Mutating a minibinder against a DUF2147 domain-containing protein

The target is a DUF2147 domain-containing protein from Aurantimonadaceae.

Target sequence: MALCLASAGGGALAAEPIVGNWKTENGTTVAFQDCGGAFCARIQTGEFKGREIGRMSGKGNAYTGTVTDPRSNKTYEGSATIAGNALELKGCVAKVFCRSQHWTR

Starting binder sequence: MLSRSEVIDRLWDIMFDLAEVFIELASTSSNVEEEREEFERIKRKHEEFISTLKSSASSDELSEEELREFEELEREILELAEKFRRKLASQ

A model of the two together, with the target as the first chain:
Amino acid sequence: MALCLASAGGGALAAEPIVGNWKTENGTTVAFQDCGGAFCARIQTGEFKGREIGRMSGKGNAYTGTVTDPRSNKTYEGSATIAGNALELKGCVAKVFCRSQHWTR
Amino acid sequence: MLSRSEVIDRLWDIMFDLAEVFIELASTSSNVEEEREEFERIKRKHEEFISTLKSSASSDELSEEELREFEELEREILELAEKFRRKLASQ
């Protein structure tokens, strides 16, 4: 429908709702930014500042990719789901065992 | 001494290790029914305990009961992972 243009995010930076700063459950800040056709999560505060912990593809409210634990450097299957100012980040081993975190902005 | 958040992270770490070993075992063995049941049972215990730890978190320190339960669950997870590794190595 032509009126759906109001939902179209133009431009590179603010096109998708995942882009920007998010506060993790532990109170640190993580930023999602465009990175070569994907969205990369990088820690902005705390012990692991500067570490990339996620690489996601998708649009709107649903994204898939990888997440990396900065403590172990292990990488897991990842997904992110957005509802307004909330983001659920999920990391899994072969879809049989998953951990979720809930981030806010 | 481990904080509540460190205990939660530790339990997730060793559960992820266990899950990886189980997946490898399941992909290389003809029968893992018993191991699957063991894995599912300990996933349930882990989920229940994590939920308990988060719901009672008015303090960063664990109670004596929480510490005892953590130590027992940690041991159970590590022992199960070792059991799976031994079966994997015997193939």

Every structure and binding outcome here comes from computation, and none has been measured.

Problem: Can the Asp17Ala candidate out-bind the starting binder, our first reference, in the predictions?

Solution: No, it ties. Asp17, on the binder's first helix, forms a salt bridge with the target's Lys74, while alanine makes no lasting contact. The bridge appears dispensable, perhaps because the binder's Glu20 also pairs with that lysine. A tie leaves the reference unchanged, so Asp17 stays.

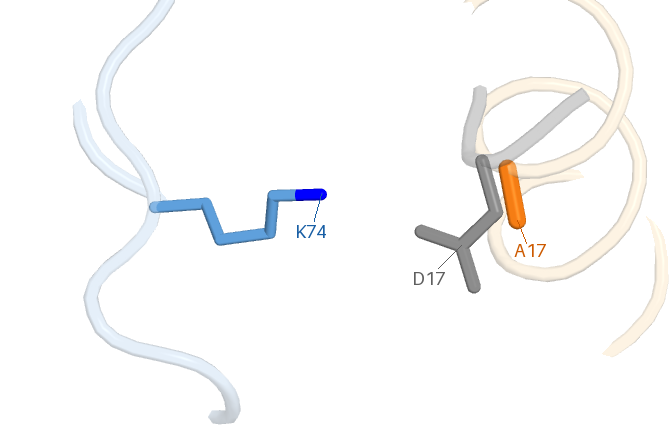
Asp17Ala near Lys74, with the old side chain in gray, the new one in orange and target residues in blue. Only one of the repeated predictions is pictured each time, with dashes for its possible hydrogen bonds; the text goes by what most predictions agree on, which may be fewer bonds.

Problem: In which direction does Phe39Ile push predicted binding?

Solution: Downward. Phe39, on the binder's second helix, only grazes the target's Val96 and Phe97. Isoleucine does pack against Phe97, but the binder's Trp12 and His46 lose that ring, and its Ile23 loses Val96. The original phenylalanine may help hold its neighbors in position, and it stays.

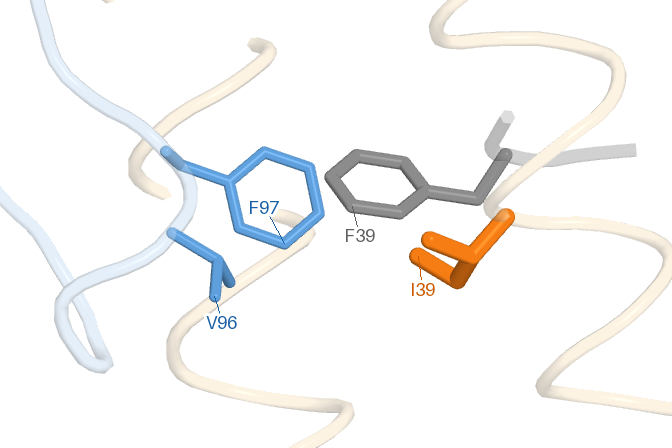
Phe39Ile beside the target's Val96 and Phe97.

Problem: Is the Glu20Asp candidate predicted to be the better binder?

Solution: No, the two are comparable. Glu20, on the first helix, pairs with the target's Lys74 and rests against Val93. Aspartate, one carbon shorter, keeps the Val93 contact but gives up the salt bridge. Either of the binder's two bridges to Lys74 therefore seems expendable when removed alone. The reference keeps Glu20.

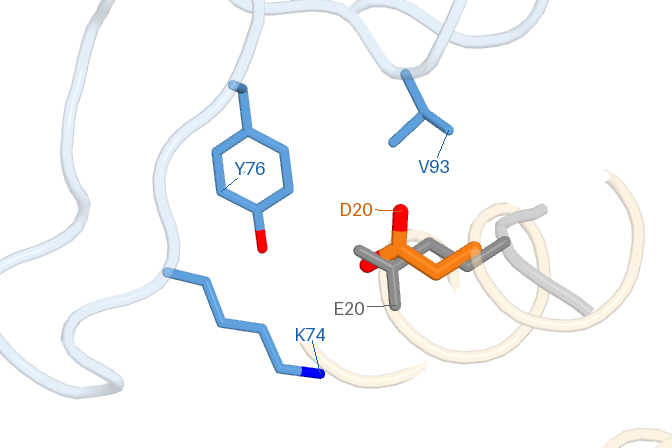
Glu20Asp with the target's Lys74, Tyr76 and Val93.

Problem: Which way is binding expected to move with Ala19Leu?

Solution: Sharply downward. Ala19, on the first helix, sits against the target's Val93 and Phe97, and leucine reaches Val96 as well. The binder's Trp12 also picks up packing and a hydrogen bond with the target's Tyr76. However, binder Phe16 loses Phe97 and Arg99, and binder Glu20 loses Val93. The likely explanation is that leucine is too bulky for this close approach and shifts the helix. Alanine stays.

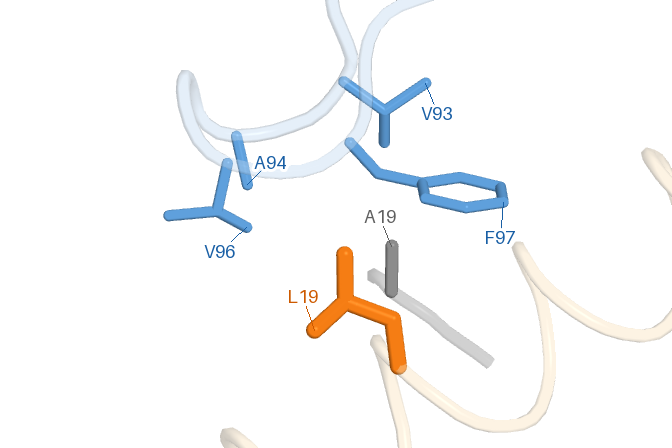
Ala19Leu among the target's Val93, Ala94, Val96 and Phe97.

Problem: Is Met15Ala predicted to be beneficial, detrimental or neutral?

Solution: Detrimental. Met15, on the first helix, packs against the target's Phe97. Alanine still touches that ring, and the binder's Glu47 comes into contact with it too, so no lost partner explains the drop. A lone methyl group may simply fill less space than methionine does. The mutation is dropped.

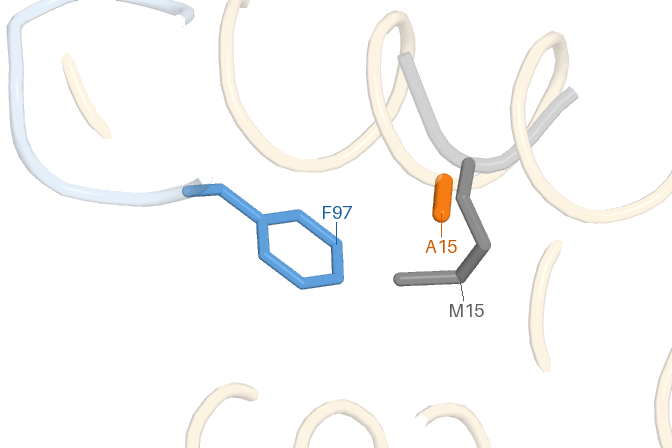
Met15Ala next to the target's Phe97.

Problem: What happens to modelled affinity when Trp12Glu is introduced?

Solution: It falls. Trp12, on the first helix, lies across the target's Phe97, Cys98 and Arg99. Glutamate keeps the Phe97 contact and hydrogen bonds to the backbone of Cys98, but no longer packs on Arg99. The salt bridges also reshuffle: the target's Arg99 trades binder Asp9 for Asp13 and Asp17, and Asp13 leaves the target's Arg71. The new polar contacts apparently cannot replace the broad surface of tryptophan, which stays.

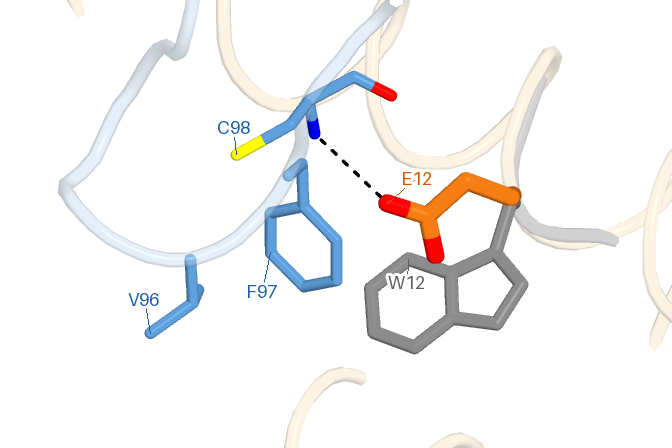
Trp12Glu near the target's Val96, Phe97 and Cys98, with the old binder overlaid on the new pose.

Problem: Can the Asp13Tyr candidate be expected to out-bind the reference?

Solution: No, it falls far short. Asp13, on the first helix, forms a salt bridge with the target's Arg71 while lying near the negatively charged Asp69. With tyrosine, the complex cannot be modelled reliably, so there are no new contacts to interpret. A bulky, uncharged ring may be a poor match for this charged patch. The reference is unchanged.

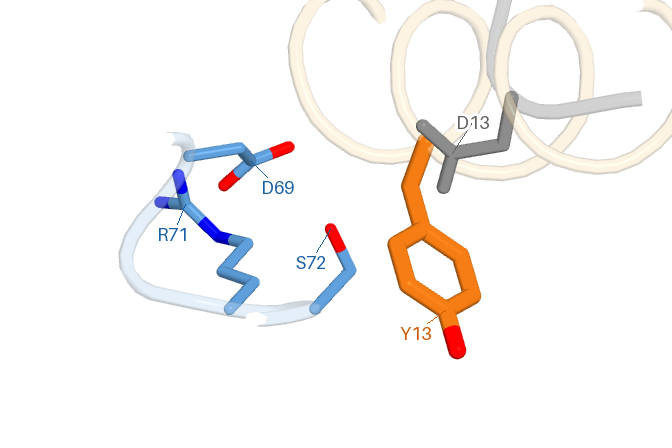
Asp13Tyr with the target's Asp69, Arg71 and Ser72.

Problem: In which direction does Asp13Arg push computed binding?

Solution: Upward. Reversing the charge turns the repulsion from the target's Asp69 into a salt bridge. The old bridge to Arg71 becomes a meeting of like charges, but the two arginines pack together, as their flat guanidinium groups often do. Binder Phe16 adds a contact with the target's Gly91, and binder Lys54 pairs with the target's Glu25, while binder Lys43 and His46 lose a backbone hydrogen bond to Val96 and packing on Phe97, respectively. Pairing with Asp69 while lying against Arg71 seems the better arrangement. This candidate becomes the reference.

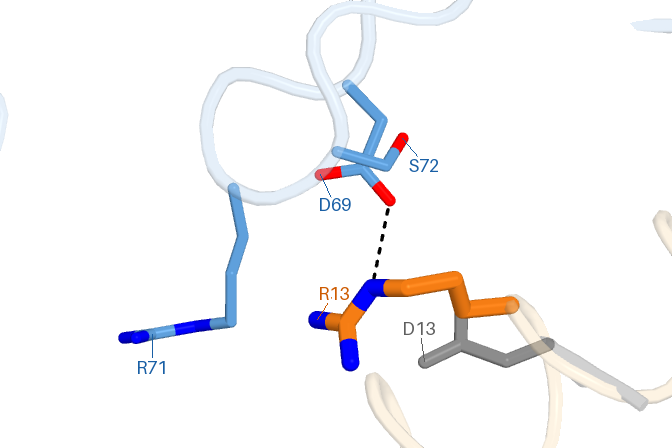
Asp13Arg with the target's Asp69, Arg71 and Ser72.

Problem: Is Phe16Ala predicted to give a better binder than this new reference?

Solution: No, a far worse one. Phe16, on the first helix, nestles among the target's Tyr76, Gly91, Val93, Phe97 and Arg99, all on strands. Alanine reaches only Tyr76, and the binder's Ala19, Glu20 and Ile23 each lose a packing partner too. A few contacts form elsewhere, but they probably cannot make up for the space the ring leaves empty. Phe16 stays.

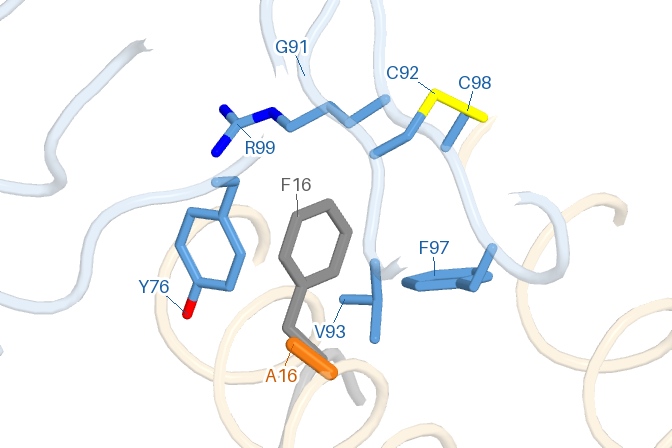
Phe16Ala amid the target's Tyr76, Gly91, Val93, Phe97 and Arg99.

Problem: Which way does predicted binding move with Phe16Leu?

Solution: Steeply downward. Leucine is hydrophobic like phenylalanine, but it is smaller and lacks a flat face to lay against the target's strands. The modelled pose is too uncertain to say which contacts survive. The result suggests that hydrophobicity alone is not enough here, and the mutation is set aside.

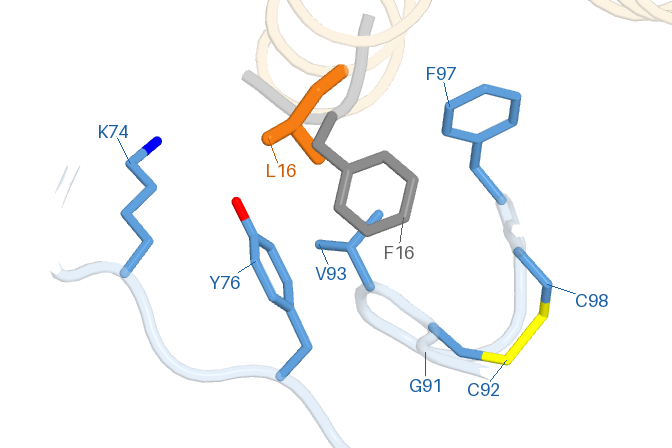
Phe16Leu near the target's Tyr76, Gly91, Val93 and Phe97.

Problem: Which label do the predictions give Lys54Arg: beneficial, detrimental or neutral?

Solution: Strongly detrimental. Lys54, on the binder's second helix, forms a salt bridge with Glu25 in a target loop. Arginine keeps this bridge but brings its positive charge close to the target's Arg99, and binder Arg13 loses its bridge to the target's Asp69. Those changes plausibly outweigh the contacts that binder Phe39 and Lys43 gain with Val96. Even a swap that conserves charge can be costly, and lysine stays.

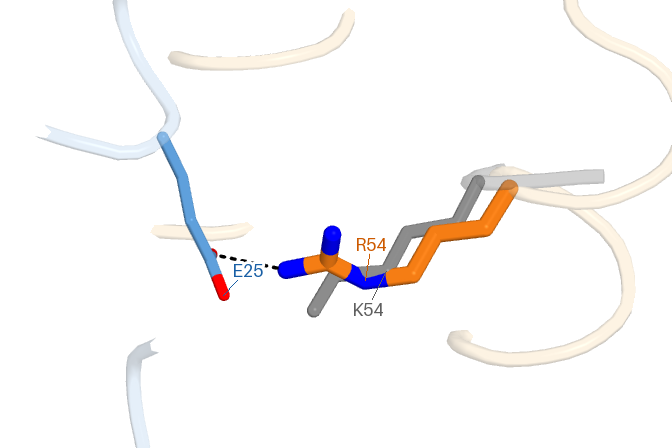
Lys54Arg beside the target's Glu25.

Problem: What happens to predicted affinity when Phe16Val is introduced?

Solution: It falls a long way. Valine still touches the target's Tyr76, Val93 and Phe97, but misses Gly91 and Arg99. Binder Trp12 gains contacts with Tyr76, while binder Arg13 loses both its bridge to Asp69 and its packing on Arg71. A short, branched side chain seems unable to fill the site or keep the helix seated as before. The reference keeps Phe16.

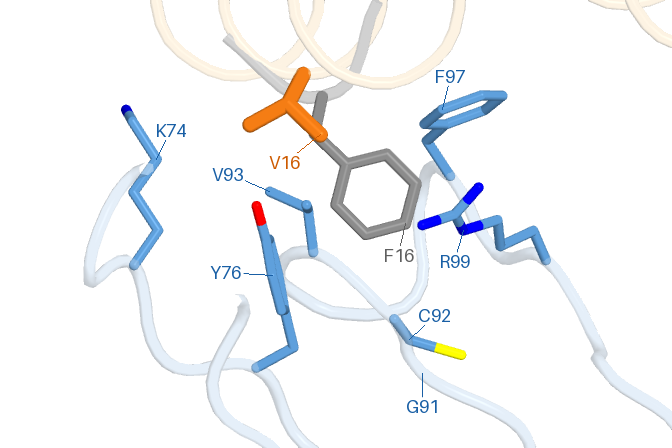
Phe16Val among the target's Tyr76, Gly91, Val93, Phe97 and Arg99.

Problem: Can the Phe16Tyr candidate out-bind the reference in the model?

Solution: No, it falls short, though by less than the smaller replacements. Tyrosine preserves the packing on the target's Tyr76, Gly91, Val93 and Phe97. It adds hydrogen bonds to the backbone of Gly91 and Arg99, but stops packing against Arg99. Keeping the ring probably limits the damage, while fitting a hydroxyl into the site and stripping away its water may cost more than the bonds return. Phenylalanine stays.

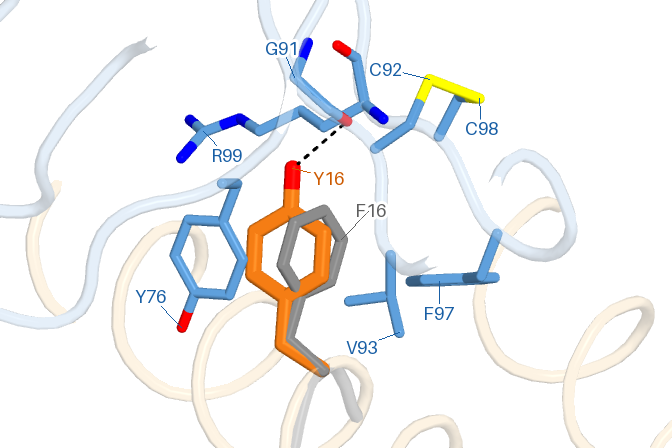
Phe16Tyr among the target's Tyr76, Gly91, Val93, Phe97 and Arg99.

Problem: In which direction is Met15Phe expected to push binding?

Solution: Upward. Methionine packs on the target's Phe97, whereas phenylalanine only brushes it. Binder Ile23 gains a contact with Phe97, and binder Trp12 and Phe16 lose theirs. These contacts do not readily explain the gain. Since alanine did worse here, one possibility is that hydrophobic bulk at this position supports the surrounding binder side chains. This candidate, carrying both Asp13Arg and Met15Phe, becomes the reference.

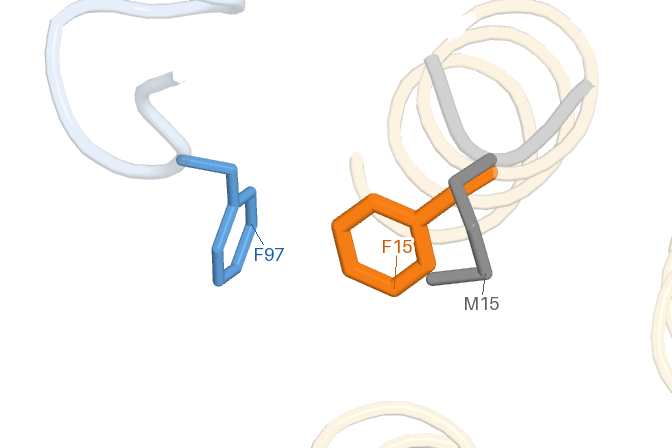
Met15Phe next to the target's Phe97.

Problem: Is the Ser56Gly candidate predicted to be the better binder?

Solution: No, it is comparable. Position 56 lies in a binder loop, where neither serine nor glycine makes sustained contact with the target. Any flexibility that glycine adds seems to matter little to the interface. Serine stays.

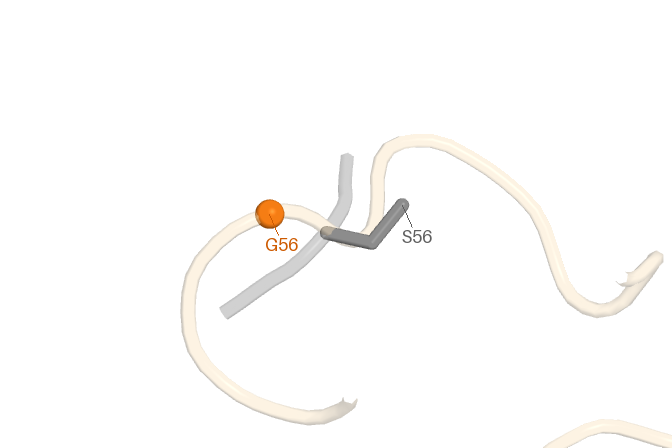
Ser56Gly, with no target residue near enough to be drawn.

Problem: Which way does modelled binding move with Asn31Leu?

Solution: It stays about level. Position 31 is also in a binder loop, and neither the polar asparagine nor the hydrophobic leucine engages the target. Binder Phe22 gains a contact with the target's Phe97, without a clear benefit. The mutation is not carried forward.

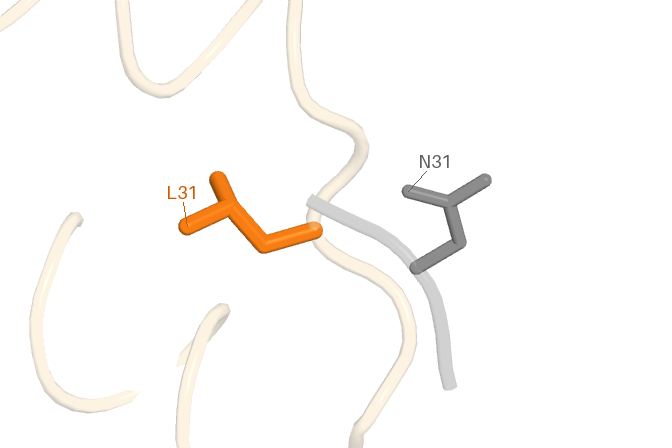
Asn31Leu, with the old binder overlaid on the new pose and no target residue close enough to show.

Problem: Is the computed effect of Ser5Tyr beneficial, detrimental or neutral?

Solution: Neutral. Ser5, near the start of the first helix, just skims Asn26 in a target loop. The larger tyrosine packs against that asparagine, but covering a polar residue at the rim of the interface apparently earns little. The reference keeps serine.

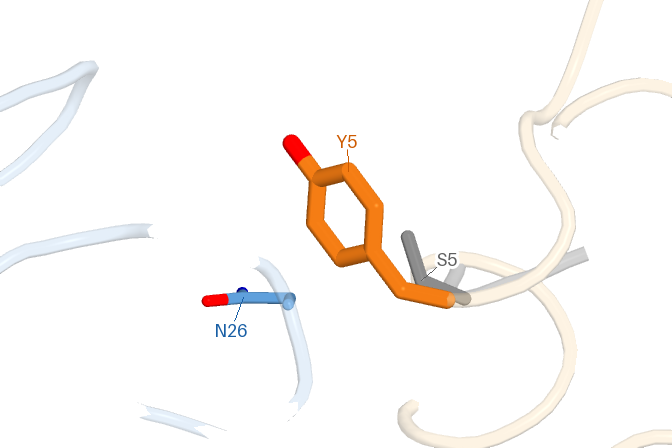
Ser5Tyr beside the target's Asn26.

Problem: What is expected to happen to affinity when Ile23Val is introduced?

Solution: It holds steady. Ile23, on the first helix, packs against the target's Ala94 and Phe97, and valine keeps both contacts with one carbon fewer. Either branched hydrophobic side chain seems adequate here. Isoleucine stays.

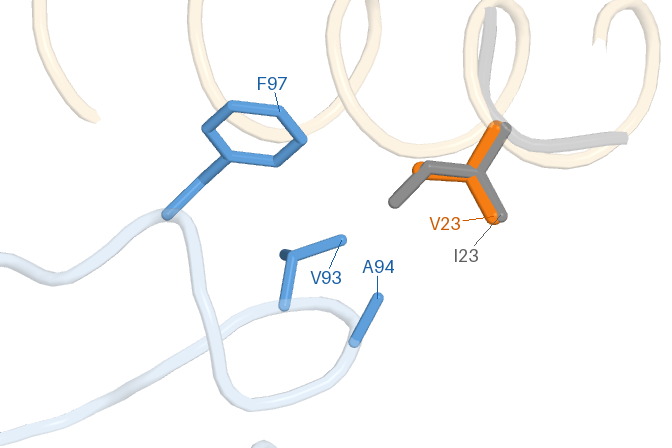
Ile23Val with the target's Val93, Ala94 and Phe97.

Problem: Can the Ser27Arg candidate be expected to out-bind the reference?

Solution: No, it ties. Ser27, toward the end of the first helix, makes no persistent contact with the target, and neither does the much longer arginine. With no partner to pair with, the added charge presumably has little to contribute. The reference is unchanged.

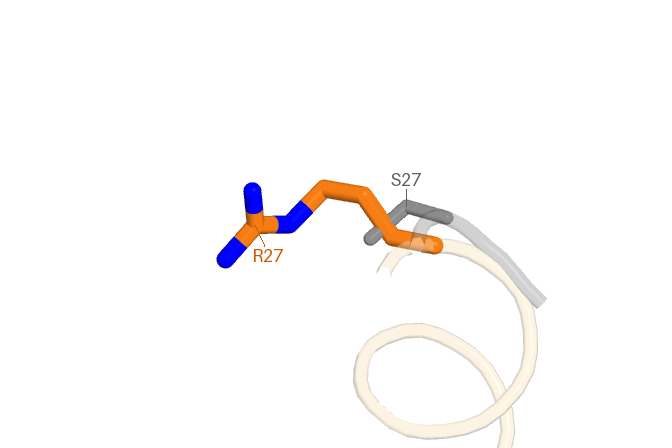
Ser27Arg, with no target residue close enough to appear.

The best design overall is the starting binder with Asp13Arg and Met15Phe. It is predicted to bind far better than the start, and its interface is modelled with confidence.

Final binder sequence: MLSRSEVIDRLWRIFFDLAEVFIELASTSSNVEEEREEFERIKRKHEEFISTLKSSASSDELSEEELREFEELEREILELAEKFRRKLASQ

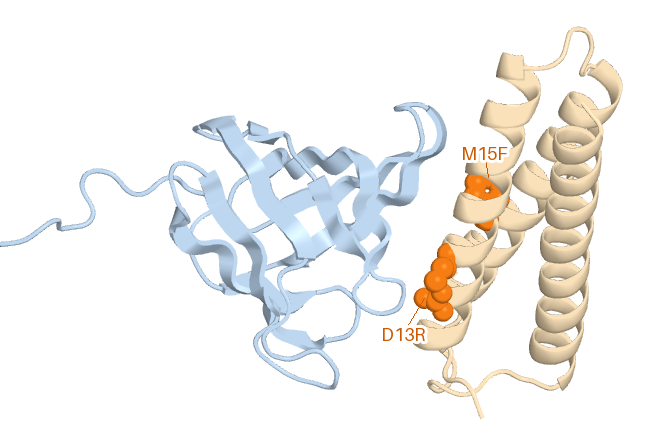
The final complex, with the target in pale blue, the binder in pale orange and the side chains that differ from the start as orange spheres.

Against this target, the predictions favor a helix that lays closely fitted hydrophobic side chains on the strands. At binder position 16 they favor phenylalanine, which in the final design contacts the target's Tyr76, Gly91, Val93, Cys98 and Arg99. Smaller replacements fare much worse, and tyrosine also loses ground. They favor tryptophan over glutamate at 12, against Cys98 and Arg99. Around the target's Phe97, they prefer a small alanine at 19, phenylalanine at 15 and 39, and either isoleucine or valine at 23.

Among the charged positions, the predictions favor arginine at binder position 13, pairing with the target's Asp69 and packing on Arg71, and lysine at 54, pairing with Glu25. The salt bridges from binder positions 17 and 20 to the target's Lys74 each look optional, though they were never removed together, and the mutations tried at 5, 27, 31 and 56 make little difference. The changes to avoid, by these predictions, are shrinking the side chains at 12, 15, 16 or 39, crowding 19 with leucine, placing tyrosine at 13, and putting arginine at 54, where it approaches the target's Arg99.